Interviewer: The target is a nuclear transport factor 2 family protein from Sneathiella: MENDQSKELIEGILGNIIEGKIEHVLPFLAEDVEVHICLGNQLYTDSFTATFMGHKGAMNFVTLHHHFLDLLKVIPTDFHQELNKVIVRGYLECRLTISGEKWISNWMQIWTFEGDQIRKIRMFSDFKQRATSKAPQTTRRLSSHISH

The starting minibinder is: MTPEEREERRAVVRLLRDGMIEWVIENAKELGENIKELAILSDGRYIVISINEEDGSPLVEPFPSLEAGFDAMGFTEEEREEFYEWSREQAAQ

Predicted starting complex, target first:
Amino acid sequence: MENDQSKELIEGILGNIIEGKIEHVLPFLAEDVEVHICLGNQLYTDSFTATFMGHKGAMNFVTLHHHFLDLLKVIPTDFHQELNKVIVRGYLECRLTISGEKWISNWMQIWTFEGDQIRKIRMFSDFKQRATSKAPQTTRRLSSHISH
Amino acid sequence: MTPEEREERRAVVRLLRDGMIEWVIENAKELGENIKELAILSDGRYIVISINEEDGSPLVEPFPSLEAGFDAMGFTEEEREEFYEWSREQAAQ
Repeated sequence: MENDQSKELIEGILGNIIEGKIEHVLPFLAEDVEVHICLGNQLYTDSFTATFMGHKGAMNFVTLHHHFLDLLKVIPTDFHQELNKVIVRGYLECRLTISGEKWISNWMQIWTFEGDQIRKIRMFSDFKQRATSKAPQTTRRLSSHISH
Repeated sequence: MTPEEREERRAVVRLLRDGMIEWVIENAKELGENIKELAILSDGRYIVISINEEDGSPLVEPFPSLEAGFDAMGFTEEEREEFYEWSREQAAQ
């Protein structure tokens, strides 16, 4: 698959995932697709990782991810193809569902193609910094607020 | 990046990790055959959690190193190189 075609395909799939339209993604996924995620930097800190198998696994990944994170912006910034793999880098802004806090995360994904179908996606993300919140504050402020 | 900022980033990951593990365990029967490996780094250890297909209970297998975890997760050399490069960039900012 040529660079431009794979880039457009990946951008479309990411858009559908963000919009919750996983059914539009499944035709591009191999029946035995592997979706691997890693949250956190495994070299230096605790992390969470899991591998979701098959089309049902891909749907479970989206459900898990959206249960904990509201994706506000997802911005790919670099695409690099090597043979049957496409490495995608970018950043995102999200809100944690458990706390309501907004964060900026950097991410990197490795997409592996087998013919016209996606056989594997490895997704890595790590939090970079809190995003500024504009929510009203009524009682408590931190004594030293971090600059933006 | 200050040490306080670094700890805040790590604390967020731990919060999400704990919640996601709990979610996987609570939904283990529905996830069974569709989630094969669940791995957690804790205090420099790499752990794989698998789902028992018969009853959906978690099975925890510690790994002696990150490379052993990569082997278990089927990482190729190219994938490891991309991971290491990206990870070092995140640590440096």

Designer: Every structure and change in binding here is a prediction, not a measurement.

Interviewer: Does E to F at position 37 make the binder a weaker or stronger partner?

Designer: Much weaker, the prediction says. Binder E37 sits in the first strand, pairing its backbone with target T51. With phenylalanine, no reliable complex emerges. A bulky ring may be hard to fit where the strands meet, though backbone bonding alone doesn't explain the loss. The starting design remains the parent.

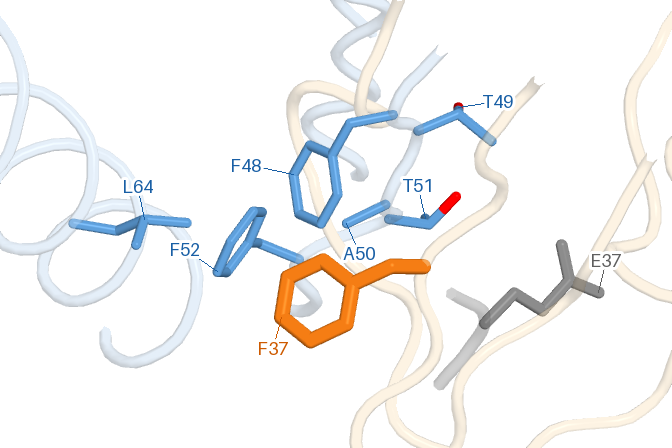
E to F at position 37, overlaid on the earlier pose near target F48, T51 and F52, with the old side chain gray, the new one orange and target residues blue. Throughout, dashed lines are the polar contacts of just the one model drawn; the description keeps to bonds found in a majority of the models.

Interviewer: With L to V at position 66, would the complex be more or less stable?

Designer: About equally stable, as modelled. Binder L66, in the second helix, rests against target Q42, which the shorter valine only grazes. Binder E82 also gains a salt bridge to target R89. The leucine contact seems dispensable, but the parent stays.

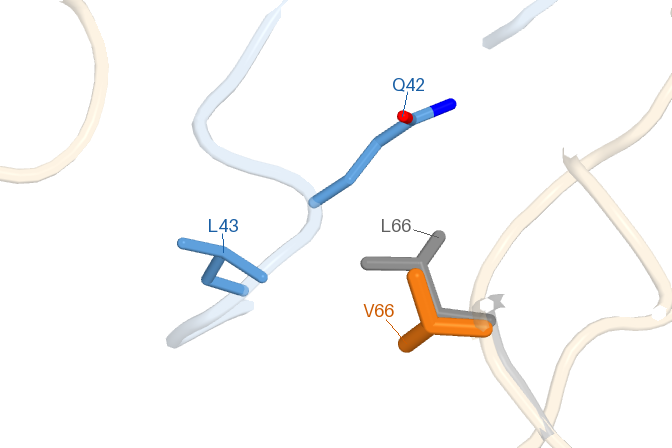
L to V at position 66, beside target Q42 and L43.

Interviewer: Would F to Y at position 75, with E to D at position 79, change binding?

Designer: Yes, it is predicted to be stronger. In the loop before the third helix, binder F75 lies against target H36, R122 and F124; tyrosine instead hydrogen-bonds to R122. In that helix, the shorter D79 keeps the salt bridge to target R122 and adds one to K120. Binder E78 and E82 gain bridges to target K85, while M73 and G74 lose their backbone bonds to R122.

Polar and acidic groups plausibly suit this basic patch, though neither mutation can be credited alone. Both enter the new parent.

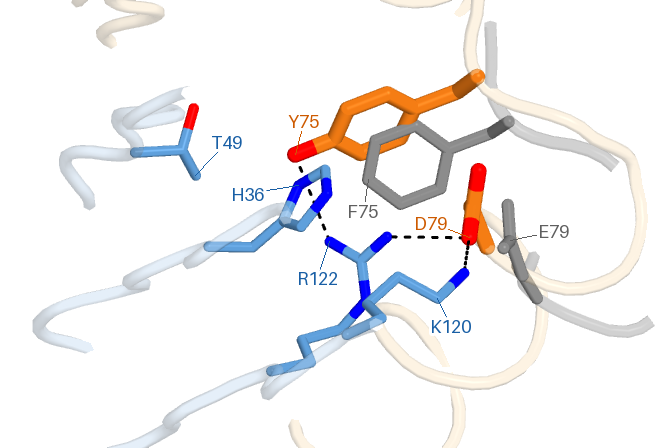
F to Y at position 75 and E to D at position 79, with the old binder overlaid on the new pose near target H36, T49, K120 and R122.

Interviewer: Does N to D at position 34, with E to F at position 37, weaken the binder?

Designer: Yes, greatly, in the prediction. Binder N34, in the loop before the first strand, hydrogen-bonds to the backbone of target M53 and touches K56. Binder E37 now only skims target T49 through T51. The variant has no dependable pose. The phenylalanine was damaging alone, so this says little about aspartate. Neither is kept.

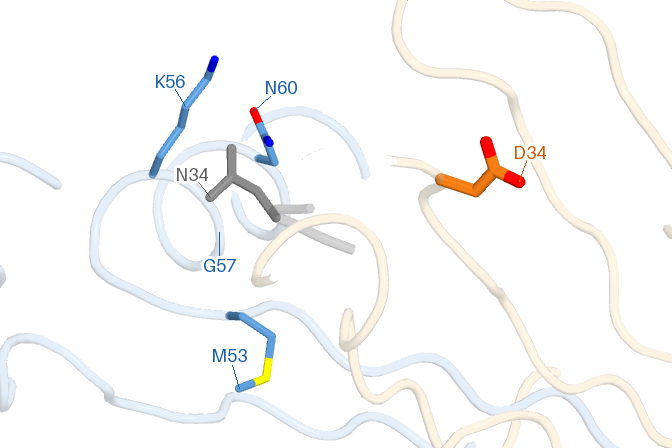
N to D at position 34, overlaid on the earlier pose near target M53, K56 and N60.

Interviewer: What happens with R to K at position 10 and R to E at position 17?

Designer: Predicted binding falls sharply. Both are in the binder's first helix. R10 hydrogen-bonds to the backbone of target Y44 and touches T45, while R17 salt-bridges target D46 and lies against F48. The variant's placement is uncertain. Glutamate facing D46 could turn attraction into repulsion, but the lysine may contribute too. The parent stays.

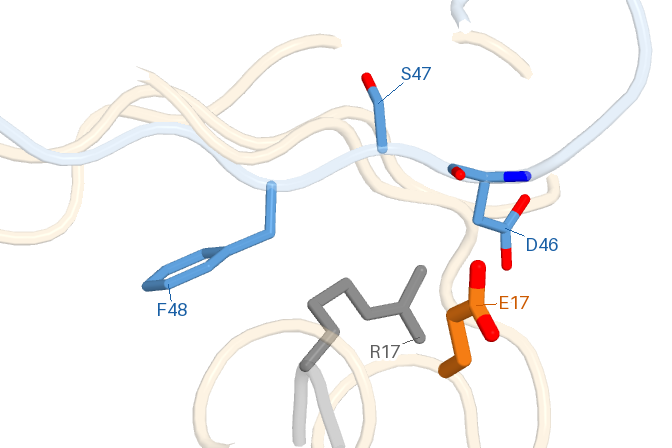
R to E at position 17, overlaid on the earlier pose near target D46, S47 and F48.

Interviewer: Is complex formation favored or disfavored by R to K at position 17 with D to N at position 43?

Designer: Strongly disfavored, computationally, with no trustworthy pose. Lysine keeps the positive charge, so target D46 and F48 may need arginine's reach and flat, hydrogen-bonding tip. Binder D43, in a loop, hardly meets target D46, but its replacement could still matter. Both are dropped.

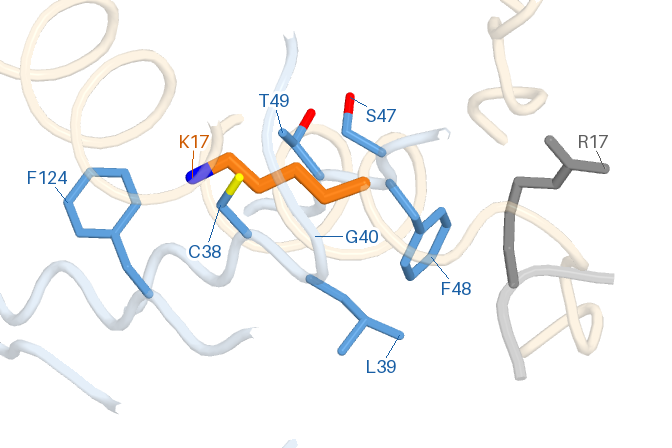
R to K at position 17, overlaid on the earlier pose near target L39, S47 and F48.

Interviewer: On this parent, does E to F at position 37 alone make a weaker or stronger partner?

Designer: Far weaker, the model suggests, again without a credible complex. Since binder E37 only brushes target T49, A50 and T51, I suspect the added ring matters more than any lost contact. Glutamate stays.

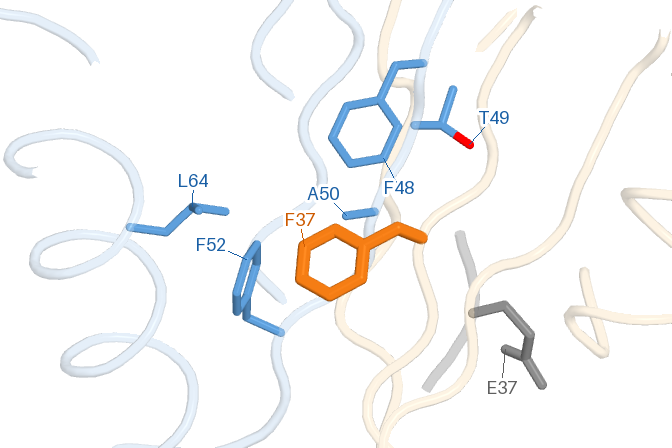
E to F at position 37, overlaid on the earlier pose near target F48, T49, A50 and F52.

Interviewer: Would R to M at position 14 and S to D at position 87 make the complex more or less stable?

Designer: Its computed stability is about the same. In the binder's first helix, methionine gives up R14's contact with target D46. In the third, S87 touches target L43, whereas aspartate meets Q42 and hydrogen-bonds to its backbone. Binder S42 also gains a backbone bond to target D46, and E85 a salt bridge to target R89. Gains and losses may cancel, and the parent is unchanged.

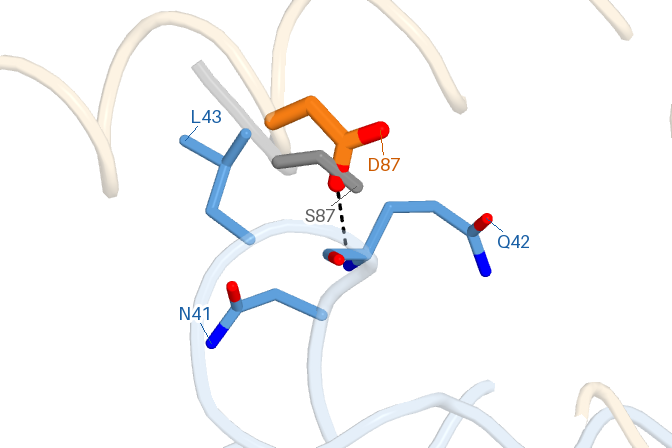
S to D at position 87, beside target N41, Q42 and L43.

Interviewer: Would Y to I at position 46, with M to E at position 73, bind any differently?

Designer: Yes, far more weakly, by prediction. Binder position 46, in the second strand, has no lasting target contact with either residue. At the end of the second helix, M73 scarcely reaches target T49, while glutamate hydrogen-bonds to T51 and, through its backbone, to R122.

However, binder Y75 trades its R122 hydrogen bond for packing, D79 swaps target K120 for K85, and E82 loses K85. That rearrangement may be costly, or Y46 may support the binder's fold. Neither mutation is retained.

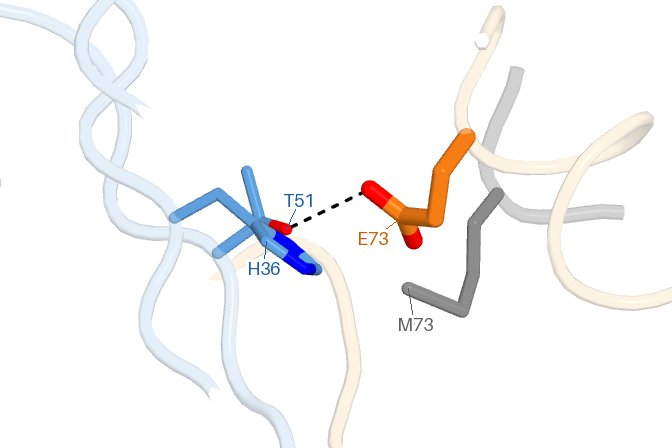
M to E at position 73, with the old binder overlaid on the new pose near target H36 and T51.

Interviewer: Does W to Y at position 23 make it a weaker binder?

Designer: Yes, the predicted loss is large. Binder W23, in the first helix, nestles against T63, L64, H67 and F68 of a target helix. With tyrosine, the model cannot place the binder confidently. A smaller ring with a hydroxyl probably covers this largely hydrophobic surface less well. Tryptophan stays.

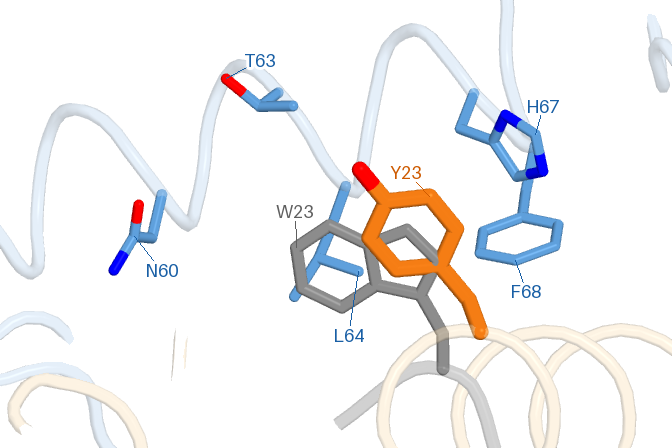
W to Y at position 23, beside target T63, L64, H67 and F68.

Interviewer: What if I introduce R to E at position 9 and N to Y at position 34?

Designer: Expected binding drops steeply, and no clear pose remains. Binder R9, in the first helix, salt-bridges target D126, bonds to F127's backbone and lies along W103 and K128. Glutamate would bring like charges together at D126, while tyrosine might crowd the loop beside target M53 and K56. Either could be responsible, and both are discarded.

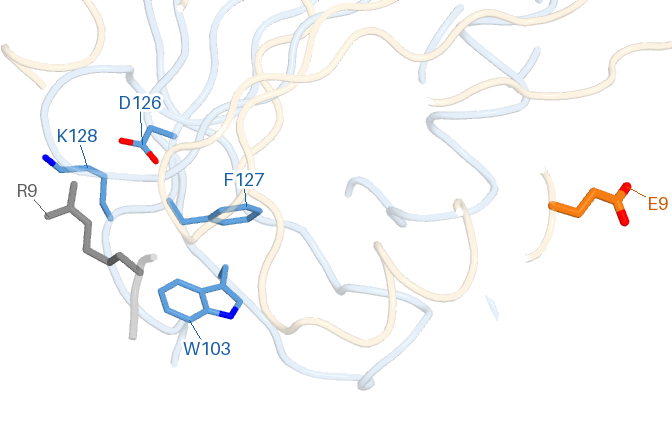
R to E at position 9, overlaid on the earlier pose near target W103, D126, F127 and K128.

Interviewer: Is complex formation favored or disfavored by E to Q at position 33?

Designer: Favored, in the prediction. This binder loop residue makes only glancing contact with target M53, before and after. The mutation removes a negative charge at nearly the same size, but the contacts don't explain the gain. Q33 joins the parent.

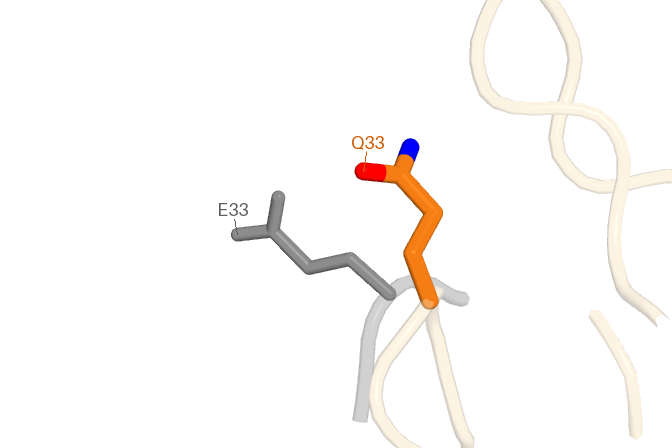
E to Q at position 33, with no target residue near enough to be drawn.

Interviewer: Does I to M at position 40 make a weaker or stronger partner?

Designer: Neither, as computed. Binder I40, in the first strand, pairs its backbone with target S47. Methionine preserves that, adds a backbone bond to D46 and leans against Q42 and S47. The extra contacts bring no clear benefit, perhaps because the pairing already does the work. Isoleucine stays.

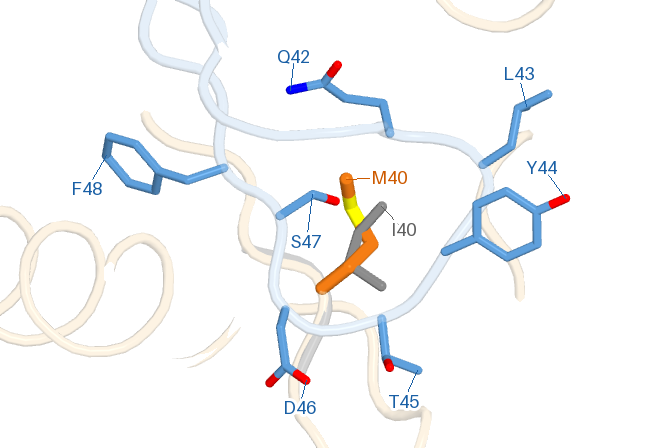
I to M at position 40, beside target Q42, D46 and S47.

Interviewer: With E to Y at position 85 and E to R at position 89, is the complex more or less stable?

Designer: About equally stable, in the model. Both lie in the binder's third helix. E85 hardly reaches target R89, whereas tyrosine settles against target I87 and M108. Binder E89 salt-bridges target R89, so arginine there puts positive charges together. New hydrophobic contact may offset that repulsion. The parent stands.

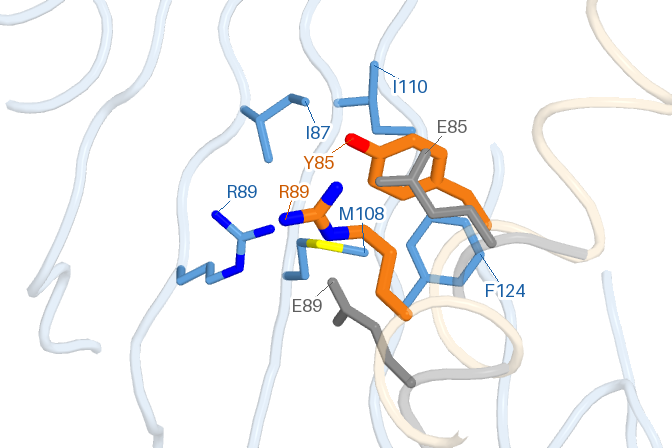
E to Y at position 85 and E to R at position 89, near target I87, R89 and M108.

Interviewer: Would L to N at position 31, with N to L at position 34, change binding?

Designer: Yes, it is predicted to be much weaker, with no convincing pose. Binder L31, ending the first helix, touches target N60 and bonds to it through the backbone. N34 pairs with target M53's backbone. Exchanging hydrophobic and polar side chains may unsettle the turn into the strand, though I can't separate their effects. Neither is kept.

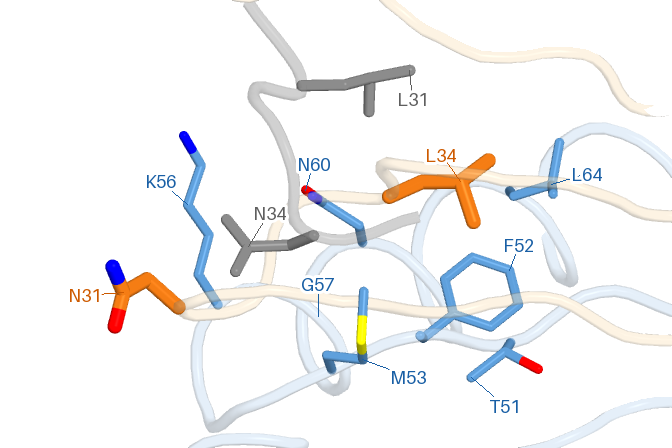
L to N at position 31 and N to L at position 34, overlaid on the earlier pose near target M53, K56 and N60.

Interviewer: Which design is best overall?

Designer: The one carrying E to Q at position 33, F to Y at position 75 and E to D at position 79. It is predicted to bind far better than the start, with a confidently modelled interface: MTPEEREERRAVVRLLRDGMIEWVIENAKELGQNIKELAILSDGRYIVISINEEDGSPLVEPFPSLEAGFDAMGYTEEDREEFYEWSREQAAQ

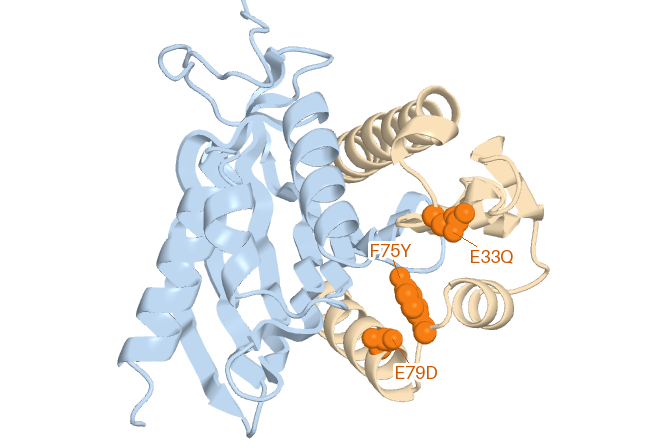
The final complex, with the target pale blue, the binder pale orange and side chains that differ from the start as orange spheres.

Interviewer: What does this target want from a binder?

Designer: The predictions favor a first helix with tryptophan at 23 against target L64 and F68, and arginines at 9 and 17 facing target D126 and D46, though those arginines were only changed alongside other residues. Binder V12, V13, L16 and M20 supply hydrophobic contact, as does W86 near target M108 and F124, but none was varied.

They also favor backbone pairing from binder positions 34 to 40 with target S47 through M53, and neutral glutamine at 33. Tyrosine at 75 is favored together with aspartate at 79. In the final model, binder Y75 bonds to target T49, while E78, D79 and E82 meet the basic patch of target K85, K120 and R122.

The clearest things to avoid are phenylalanine at 37 and tyrosine at 23. Charge reversals at 9 and 17, and replacements of N34, look risky on less direct evidence. Positions 40 and 66 tolerate the hydrophobic swaps tried, and extra contacts alone do not ensure stronger predicted binding.